# A nanobody against a bacterial GrpB family protein

A tryptophan stood in a helix near the N-terminus of our target, a bacterial GrpB family protein, with two residues of a nanobody's CDR3 loop and a neighbouring leucine gathered against it. That was where we began. Every structure and binding outcome here came from a predictive model, and none from an experiment.

The target: MKSSIYEFTREDWNTLYPIHLEDHNPAWKTIFEKEKKLILSNIDSKYLQKIEHFGSSSISGIKSKPYIDIFIIIPSEYLFDIALIKDFENLGYFHFEVPAREDIEAYSSFAKGYRADGKKEQIFHIHMCPSSNTMCEQLGFRDYLIANPKKAEAYEKLKIELANKFKNDRGAYVLGKTEFNKKIIKLWKASKSN

The starting nanobody: QVQLVESGGGLVQAGDSLRLSCAASGLTFSDYDMGWFRQAPGREREFVASITWSGVTQYGTDSVKGRFAISRDNAKNTMYLQMNSLKPEDTAVYYCAASLISDWFFPYAYWGQGTQVTVSS

Folding the sequences together gives this model.
Amino acid sequence: MKSSIYEFTREDWNTLYPIHLEDHNPAWKTIFEKEKKLILSNIDSKYLQKIEHFGSSSISGIKSKPYIDIFIIIPSEYLFDIALIKDFENLGYFHFEVPAREDIEAYSSFAKGYRADGKKEQIFHIHMCPSSNTMCEQLGFRDYLIANPKKAEAYEKLKIELANKFKNDRGAYVLGKTEFNKKIIKLWKASKSN
Amino acid sequence: QVQLVESGGGLVQAGDSLRLSCAASGLTFSDYDMGWFRQAPGREREFVASITWSGVTQYGTDSVKGRFAISRDNAKNTMYLQMNSLKPEDTAVYYCAASLISDWFFPYAYWGQGTQVTVSS
């Protein structure tokens, strides 16, 4: 038994946390709201401009991995702030700094619920950045799919195809979604101008 | 004890080519997604290219795409970055990185110490 997720092999990840899509679970909204309350109770409100459920589990009617993705908008002066990071670590999160890529500036990522002992608990992911970061457009991706069920259905079909094709290659699965994500964001931006 | 060691950097003129290597030890290389990053003075570290354990590639910007090519040789535990048509703006320290899971939630867990690439005009 590993003492840390940093000791996992690829086989450990594939066994414990495979790509697995489930039908939408209405309880996911309740689970998100509970975690949001925990964050609000333990993190100084000066840091927290916006806390939102995002990702596929925030879109009813489509399959997704059973993970709660949370988007947090913070004042720009607190990006990578050590005290803020420590506060989230005290809630059980691991912190990661994600380097800049393309037009996306560096941002904070957090993960909670991954266990080295193999026991299952709810997985939460956080993206945390200032409102100026183009990563915030992922909220527009969510909103567009909620408003456009045919596009949400197309996204579901794509994810099912990618999960079958890349069963044990999580990186390739994520990369396969990139062009669809960009197309939806472009459509979302166009819809806001009208 | 995981080690990633970059090599192949140096001083070249604009238009030249370089090939960077990242030699890995202390890990099962064929299991890892691999990436190249760079950092110019006074700038934040930025993504250049990545290759998954199964060979799927991604590039950071359009200016890098088409000039740079990432590859891996699992038998030699080595990742490469072929850099063609180098420009002064490619001047940076280039780092290799490794992760079991490459995801916009999970960063690369292991990093090399970097190799300097300097492109003079």

Numbering ran sequentially along each chain, without an antibody scheme. A script chose the changes, always in the nanobody, and each step was compared with the baseline, the best design up to then.

## CDR3 and the target's strands

Step 1 changed serine 54 to tyrosine, aspartate 103 to glycine and proline 107 to aspartate. The originals had, respectively, hydrogen-bonded to the target's Asp169, formed a salt bridge with Arg170 and packed on Phe96. Predicted binding fell sharply, and no reliable pose emerged. Any of those losses could have been responsible.

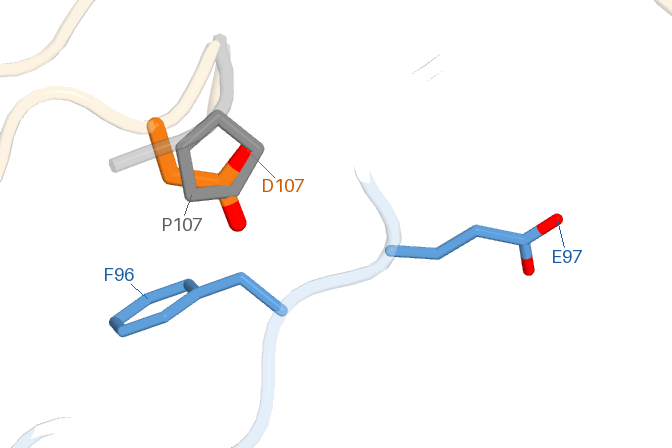
Proline 107 to aspartate, overlaid on the earlier pose near Phe96, with the old side chain gray, the new orange and target residues blue. Throughout, dashed lines are the polar contacts of just the one model drawn; a bond that most other predictions lack is treated as absent in the text.

Step 2 took isoleucine 101, against the target's Trp13 and Arg170, to tryptophan, and serine 102, grazing Arg170 and Gly171, to alanine. Predicted binding was essentially unchanged, so the baseline stood. The tryptophan lay along the target's Arg170, Gly171 and Val174 while the alanine took over Trp13, apparently an even trade.

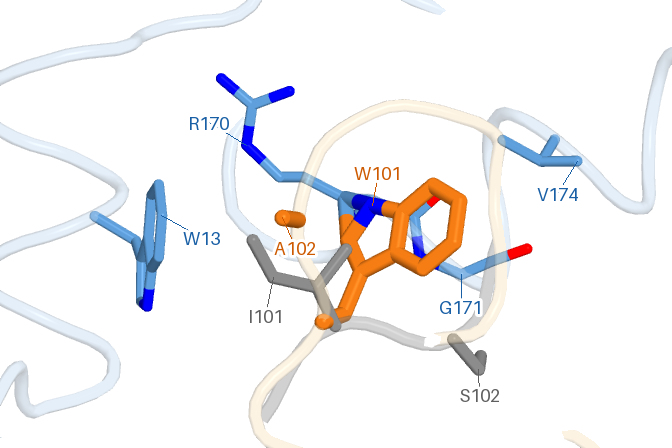
Isoleucine 101 to tryptophan and serine 102 to alanine, with the target's Trp13, Arg170 and Val174.

In step 3, aspartate 31, whose backbone bonded to the target's Arg10, became tyrosine. Phenylalanine 106, nestled among the target's Trp13, Phe96, Ala111 and Tyr114, became isoleucine. The pair was predicted to diminish binding greatly and gave no trustworthy pose. Perhaps isoleucine could not fill that aromatic pocket, though the tyrosine was also a suspect.

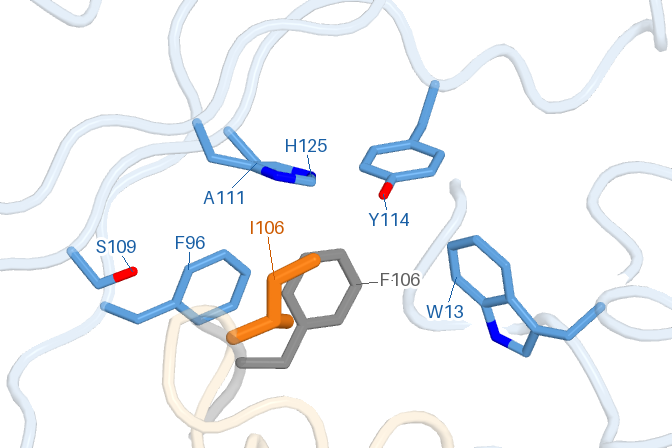
Phenylalanine 106 to isoleucine, with the target's Trp13, Phe96 and Tyr114.

Step 4 changed glutamine 58 to glycine, serine 102 to alanine and phenylalanine 105 to proline. The glutamine had rested on the target's Leu175, the serine had made little contact, and the phenylalanine had touched Asp69, His125 and His127, bonding to Ser109 through its backbone. This design was predicted to bind better and became the baseline. The proline met the target's Ala111 and His125, and the nanobody's Asp103 gained a salt bridge to Lys65. Smaller side chains may have let the nanobody settle differently.

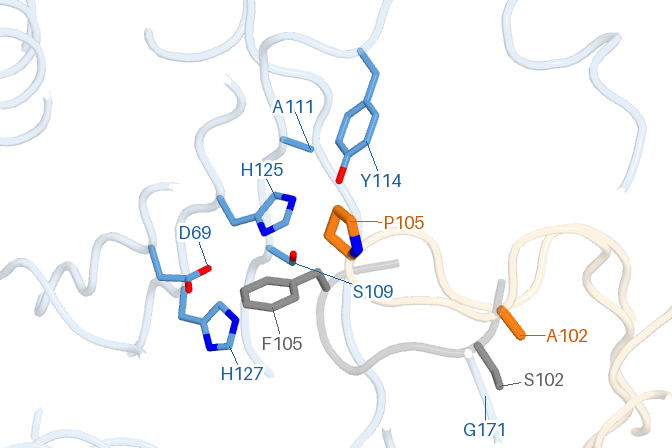
Phenylalanine 105 to proline and serine 102 to alanine, with the target's Ala111, His125 and Gly171.

## The flank at Arg10 and Asp169

Step 5 turned aspartate 31 to glutamate and tyrosine 32 to proline. The first had held the target's Arg10 by its backbone, and the second had only brushed it. The variant was predicted to bind much more weakly. The backbone bond survived, but the pose shifted, possibly because proline distorted CDR1.

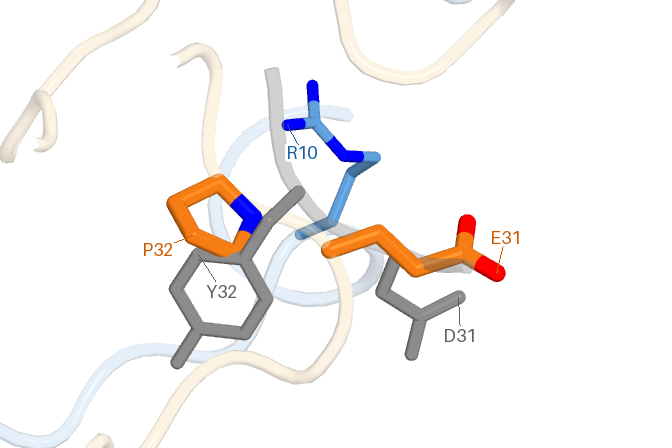
Aspartate 31 to glutamate and tyrosine 32 to proline, beside the target's Arg10.

Step 6 changed serine 54 to threonine, isoleucine 101 to tryptophan and aspartate 103 to glutamate. Their partners on the target had been Asp169, Trp13, and the Lys65 and Arg170 pair. Together they were predicted to boost binding, and all were carried forward. Threonine kept its hydrogen bond and added packing, while glutamate kept its salt bridges and reached the target's Val174. The tryptophan now lay among the target's Ile5, Trp13 and Tyr114. Its different seat from step 2 suggested that its value depended on its neighbours.

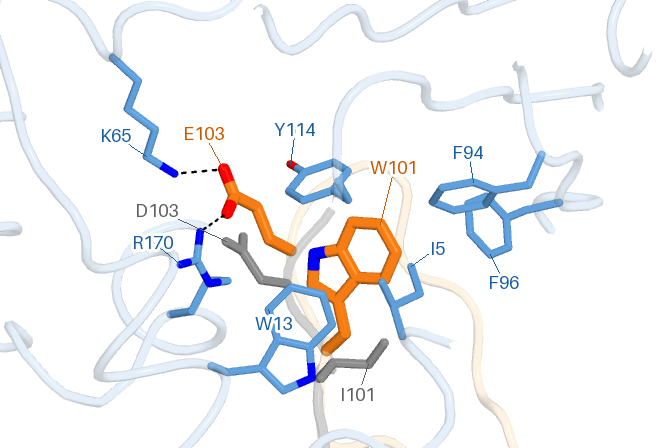
Aspartate 103 to glutamate and isoleucine 101 to tryptophan, with the target's Trp13, Lys65, Tyr114 and Arg170.

In step 7, threonine 54, bonded to the target's Asp169, became aspartate, and valine 56, on Phe166 and Ala172, became proline. Alanine 109, without a steady partner, became phenylalanine. The result was predicted to bind far worse, with no dependable pose. Placing one carboxylate beside another was a plausible cause.

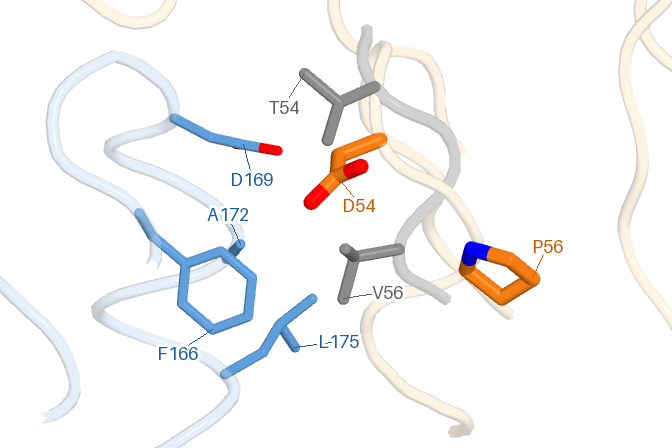
Valine 56 to proline and threonine 54 to aspartate, overlaid on the earlier pose near the target's Phe166, Asp169 and Ala172.

Step 8 changed tryptophan 53 to tyrosine, valine 56 to threonine and threonine 57 to isoleucine. The tryptophan had lain on the target's Arg10 and Asn168, the valine on Phe166 and Ala172, and the threonine just within reach of Leu175. Predicted binding dropped steeply. Tyrosine kept those partners and added a hydrogen bond to the target's Asn14, while position 56 lost Phe166. These contacts hardly explained so large a fall.

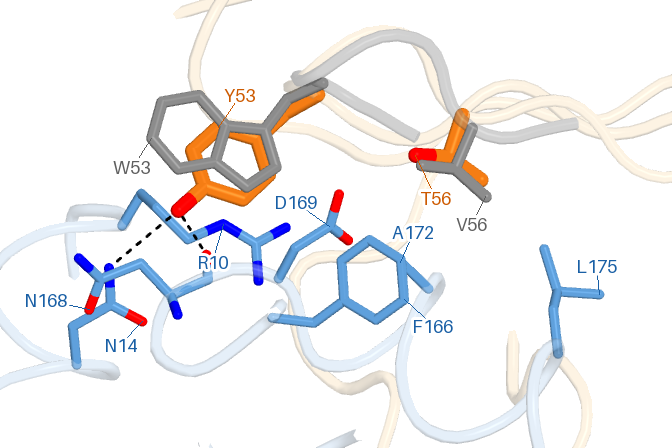
Tryptophan 53 to tyrosine and valine 56 to threonine, with the target's Arg10, Asn14 and Phe166.

Step 9 took threonine 54 to lysine, glycine 58 to glutamine and tryptophan 104 to proline. The old residues had bonded to the target's Asp169, skimmed Leu175, and bonded and packed against His127. This was predicted to diminish binding severely, leaving no credible pose. Lysine may have been too long despite its complementary charge, or the lost indole may have mattered more.

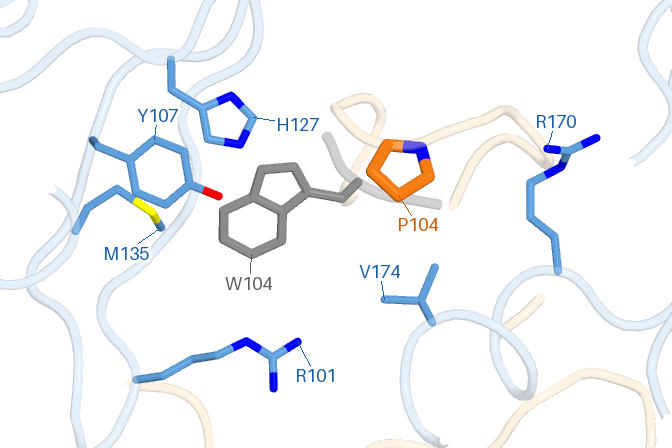
Tryptophan 104 to proline, with the target's Tyr107, His127 and Met135.

## The histidine pair

Step 10 changed aspartate 31, on the target's Arg10, to asparagine, tryptophan 104, on His127, to tyrosine, and the unengaged alanine 109 to aspartate. The design was predicted to bind more weakly. Tyrosine still packed on His127 but made no hydrogen bond, and asparagine kept only the backbone bond to Arg10. Either loss might have contributed.

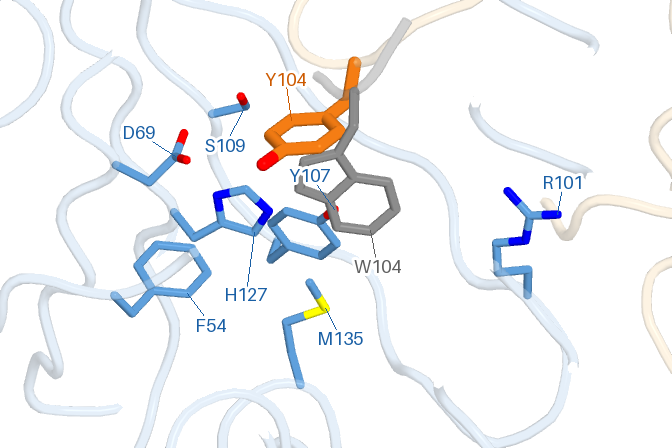
Tryptophan 104 to tyrosine, with the target's Tyr107, His127 and Met135.

In step 11, threonine 57, scarcely touching the target's Leu175, became isoleucine, and glutamate 103, paired with Lys65 and Arg170, became arginine. The variant was predicted to bind more tightly and became the baseline. Arginine hydrogen-bonded to the target's His125 and His127, while the nanobody's Trp104 moved from His127 to Val174. The isoleucine stayed peripheral, so this rearrangement seemed the likelier cause, though neither change was tested alone.

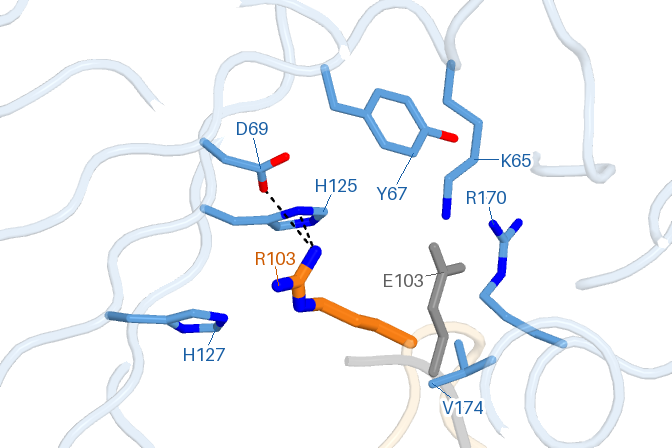
Glutamate 103 to arginine, with the target's Lys65, His125, His127 and Arg170.

Step 12 changed tryptophan 53 to serine, tryptophan 101 to aspartate and tryptophan 104 to phenylalanine. On the target, the first had covered Arg10 and Asn168, the second Ile5, Trp13, Phe94 and Tyr114, and the third Gly171, Val174 and Leu175. Much worse binding was predicted, and the pose became uncertain. Probably too much buried surface went at once.

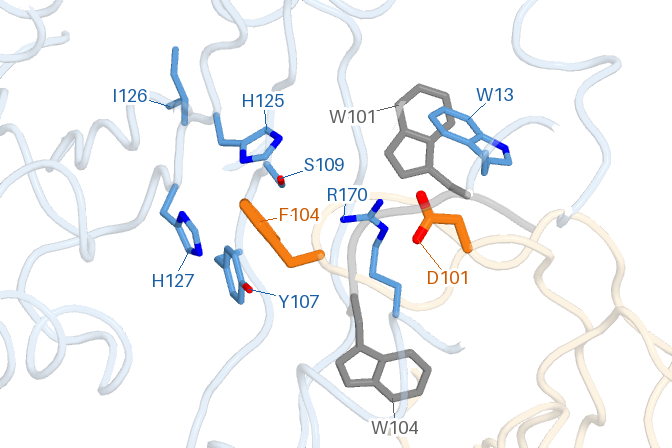
Tryptophan 104 to phenylalanine and tryptophan 101 to aspartate, with the target's Trp13, His127 and Arg170.

Step 13 took leucine 100, on the target's Thr9 and Arg10, to valine, and arginine 103, on the histidines, to histidine. Predicted binding held about level, and the baseline stayed. Valine kept only Thr9, and the new histidine packed on the target's Arg170. The nanobody's Trp104 returned to His127, perhaps compensating for the arginine's lost bonds.

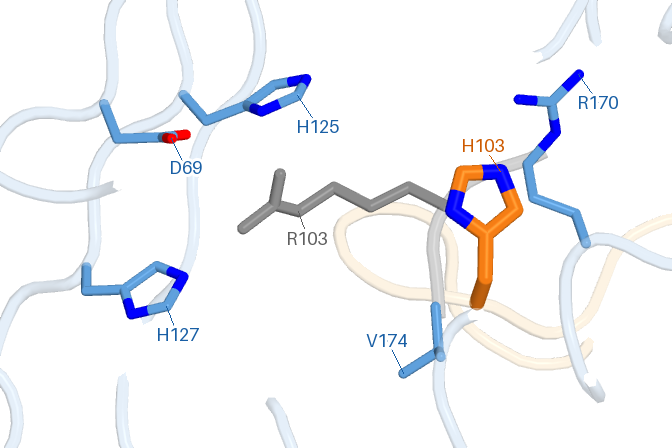
Arginine 103 to histidine, with the target's His125, His127 and Arg170.

## Around Trp13 and Arg10

Step 14 changed threonine 54, on the target's Asp169, to serine, tryptophan 101, in the Trp13 pocket, to arginine, and proline 105, only loosely engaged, to valine. The combination was predicted to bind far more weakly. Serine kept its bond and valine reached the target's Tyr114. The arginine, however, sat near both the target's Arg170 and the nanobody's Arg103, which lost His125. Charge repulsion was a likely contributor.

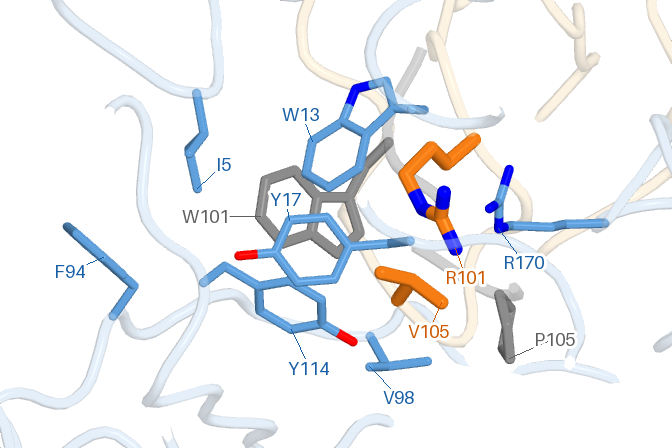
Tryptophan 101 to arginine and proline 105 to valine, with the target's Trp13, Tyr114 and Arg170.

In step 15, tryptophan 101 in that same pocket became aspartate, and alanine 102, against the target's Trp13 and Arg170, became valine. These changes were predicted to diminish binding. Aspartate touched only Trp13, valine lost the alanine's backbone bond to Arg170, and the nanobody's Arg103 again left His125. A small charged group presumably suited the hydrophobic pocket poorly.

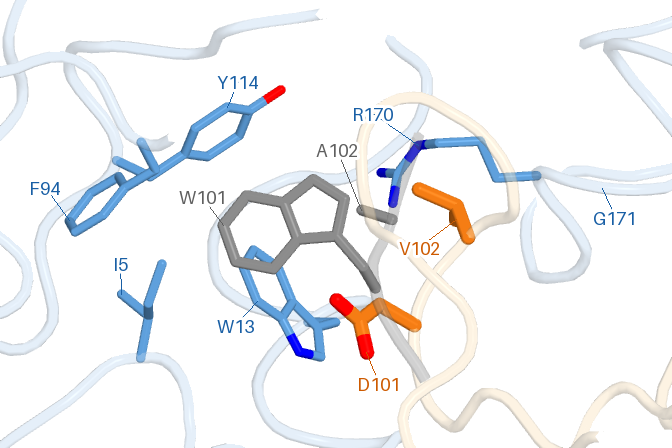
Tryptophan 101 to aspartate and alanine 102 to valine, with the target's Trp13, Phe94, Tyr114 and Arg170.

Step 16 changed tyrosine 32 to arginine, leucine 100 to proline and phenylalanine 106 to proline. The leucine had packed on the target's Thr9 and Arg10, while the aromatics had only grazed Arg10 and Phe96. Predicted binding was far poorer. The pose moved, position 100 lost steady contact, and the framework slipped off the target's Ala100. The added prolines may have bent CDR3 out of shape.

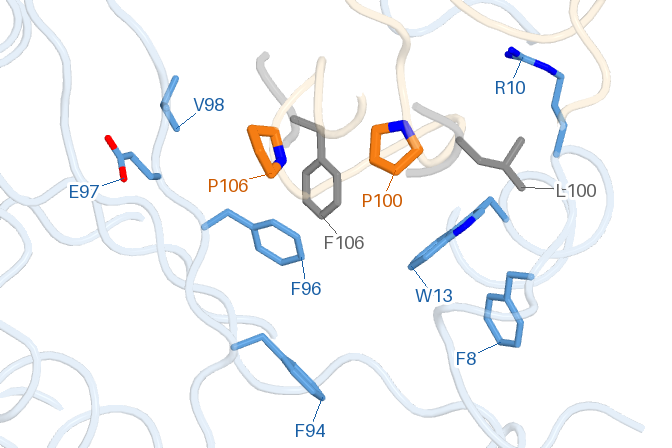
Leucine 100 to proline and phenylalanine 106 to proline, with the target's Arg10, Trp13 and Phe96.

Step 17 took tyrosine 32 to arginine, aspartate 33 to threonine and leucine 100 to methionine. All had bordered the target's Arg10, the aspartate through a salt bridge. The design was predicted to bind much worse, and no convincing pose was found. Removing that bridge while adding positive charge nearby could have been the reason.

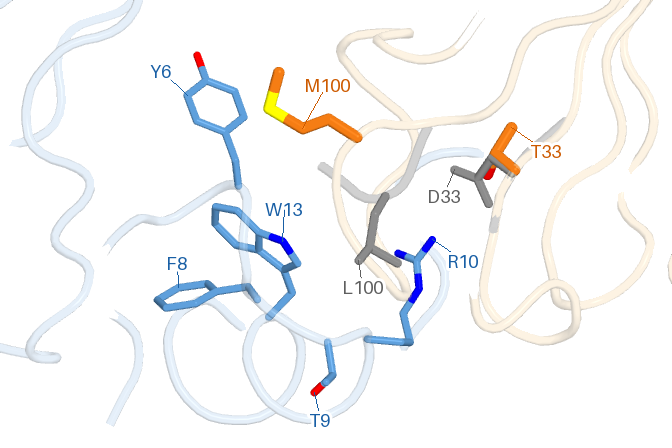
Leucine 100 to methionine and aspartate 33 to threonine, overlaid on the earlier pose near the target's Thr9 and Arg10.

## The whole interface

The best design came from step 11 and included the changes of steps 4 and 6. It was predicted to bind far better than the start, with a confidently modelled interface.

Its sequence: QVQLVESGGGLVQAGDSLRLSCAASGLTFSDYDMGWFRQAPGREREFVASITWTGVIGYGTDSVKGRFAISRDNAKNTMYLQMNSLKPEDTAVYYCAASLWARWPFPYAYWGQGTQVTVSS

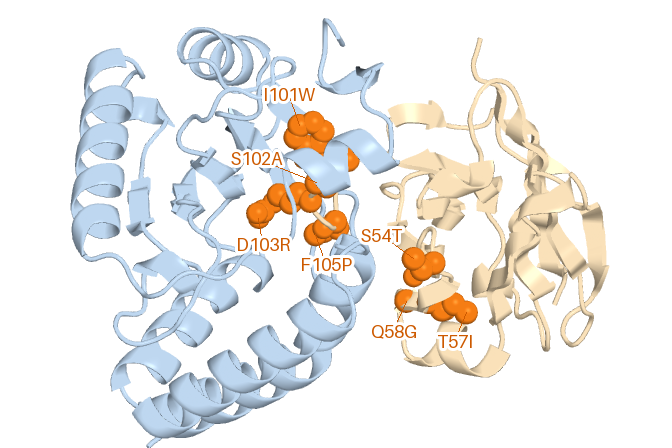
The final complex, with the target pale blue, the nanobody pale orange and side chains differing from the start as orange spheres.

So what did this target want? Since changes came in groups, each preference was an inference. The predictions favored the nanobody's Asp33 and Leu100 at the target's Arg10, tryptophan at 53 over Arg10 and Asn168, and a small hydroxyl side chain at 54 for Asp169. In CDR3 they favored tryptophan at 101 for the Trp13 pocket, small residues at 102 and 105, and tryptophan at 104. Position 103 accepted varied polar side chains, with arginine reaching the target's histidines in the best design. The framework's Arg45 and Phe47 added backbone bonds to the target's Ala100.

The predictions argued against charge at 101, bulky or charged residues at 54, and loss of the salt bridge at 33. Proline belonged to an improvement at 105, but every design that introduced it elsewhere was predicted to bind far worse.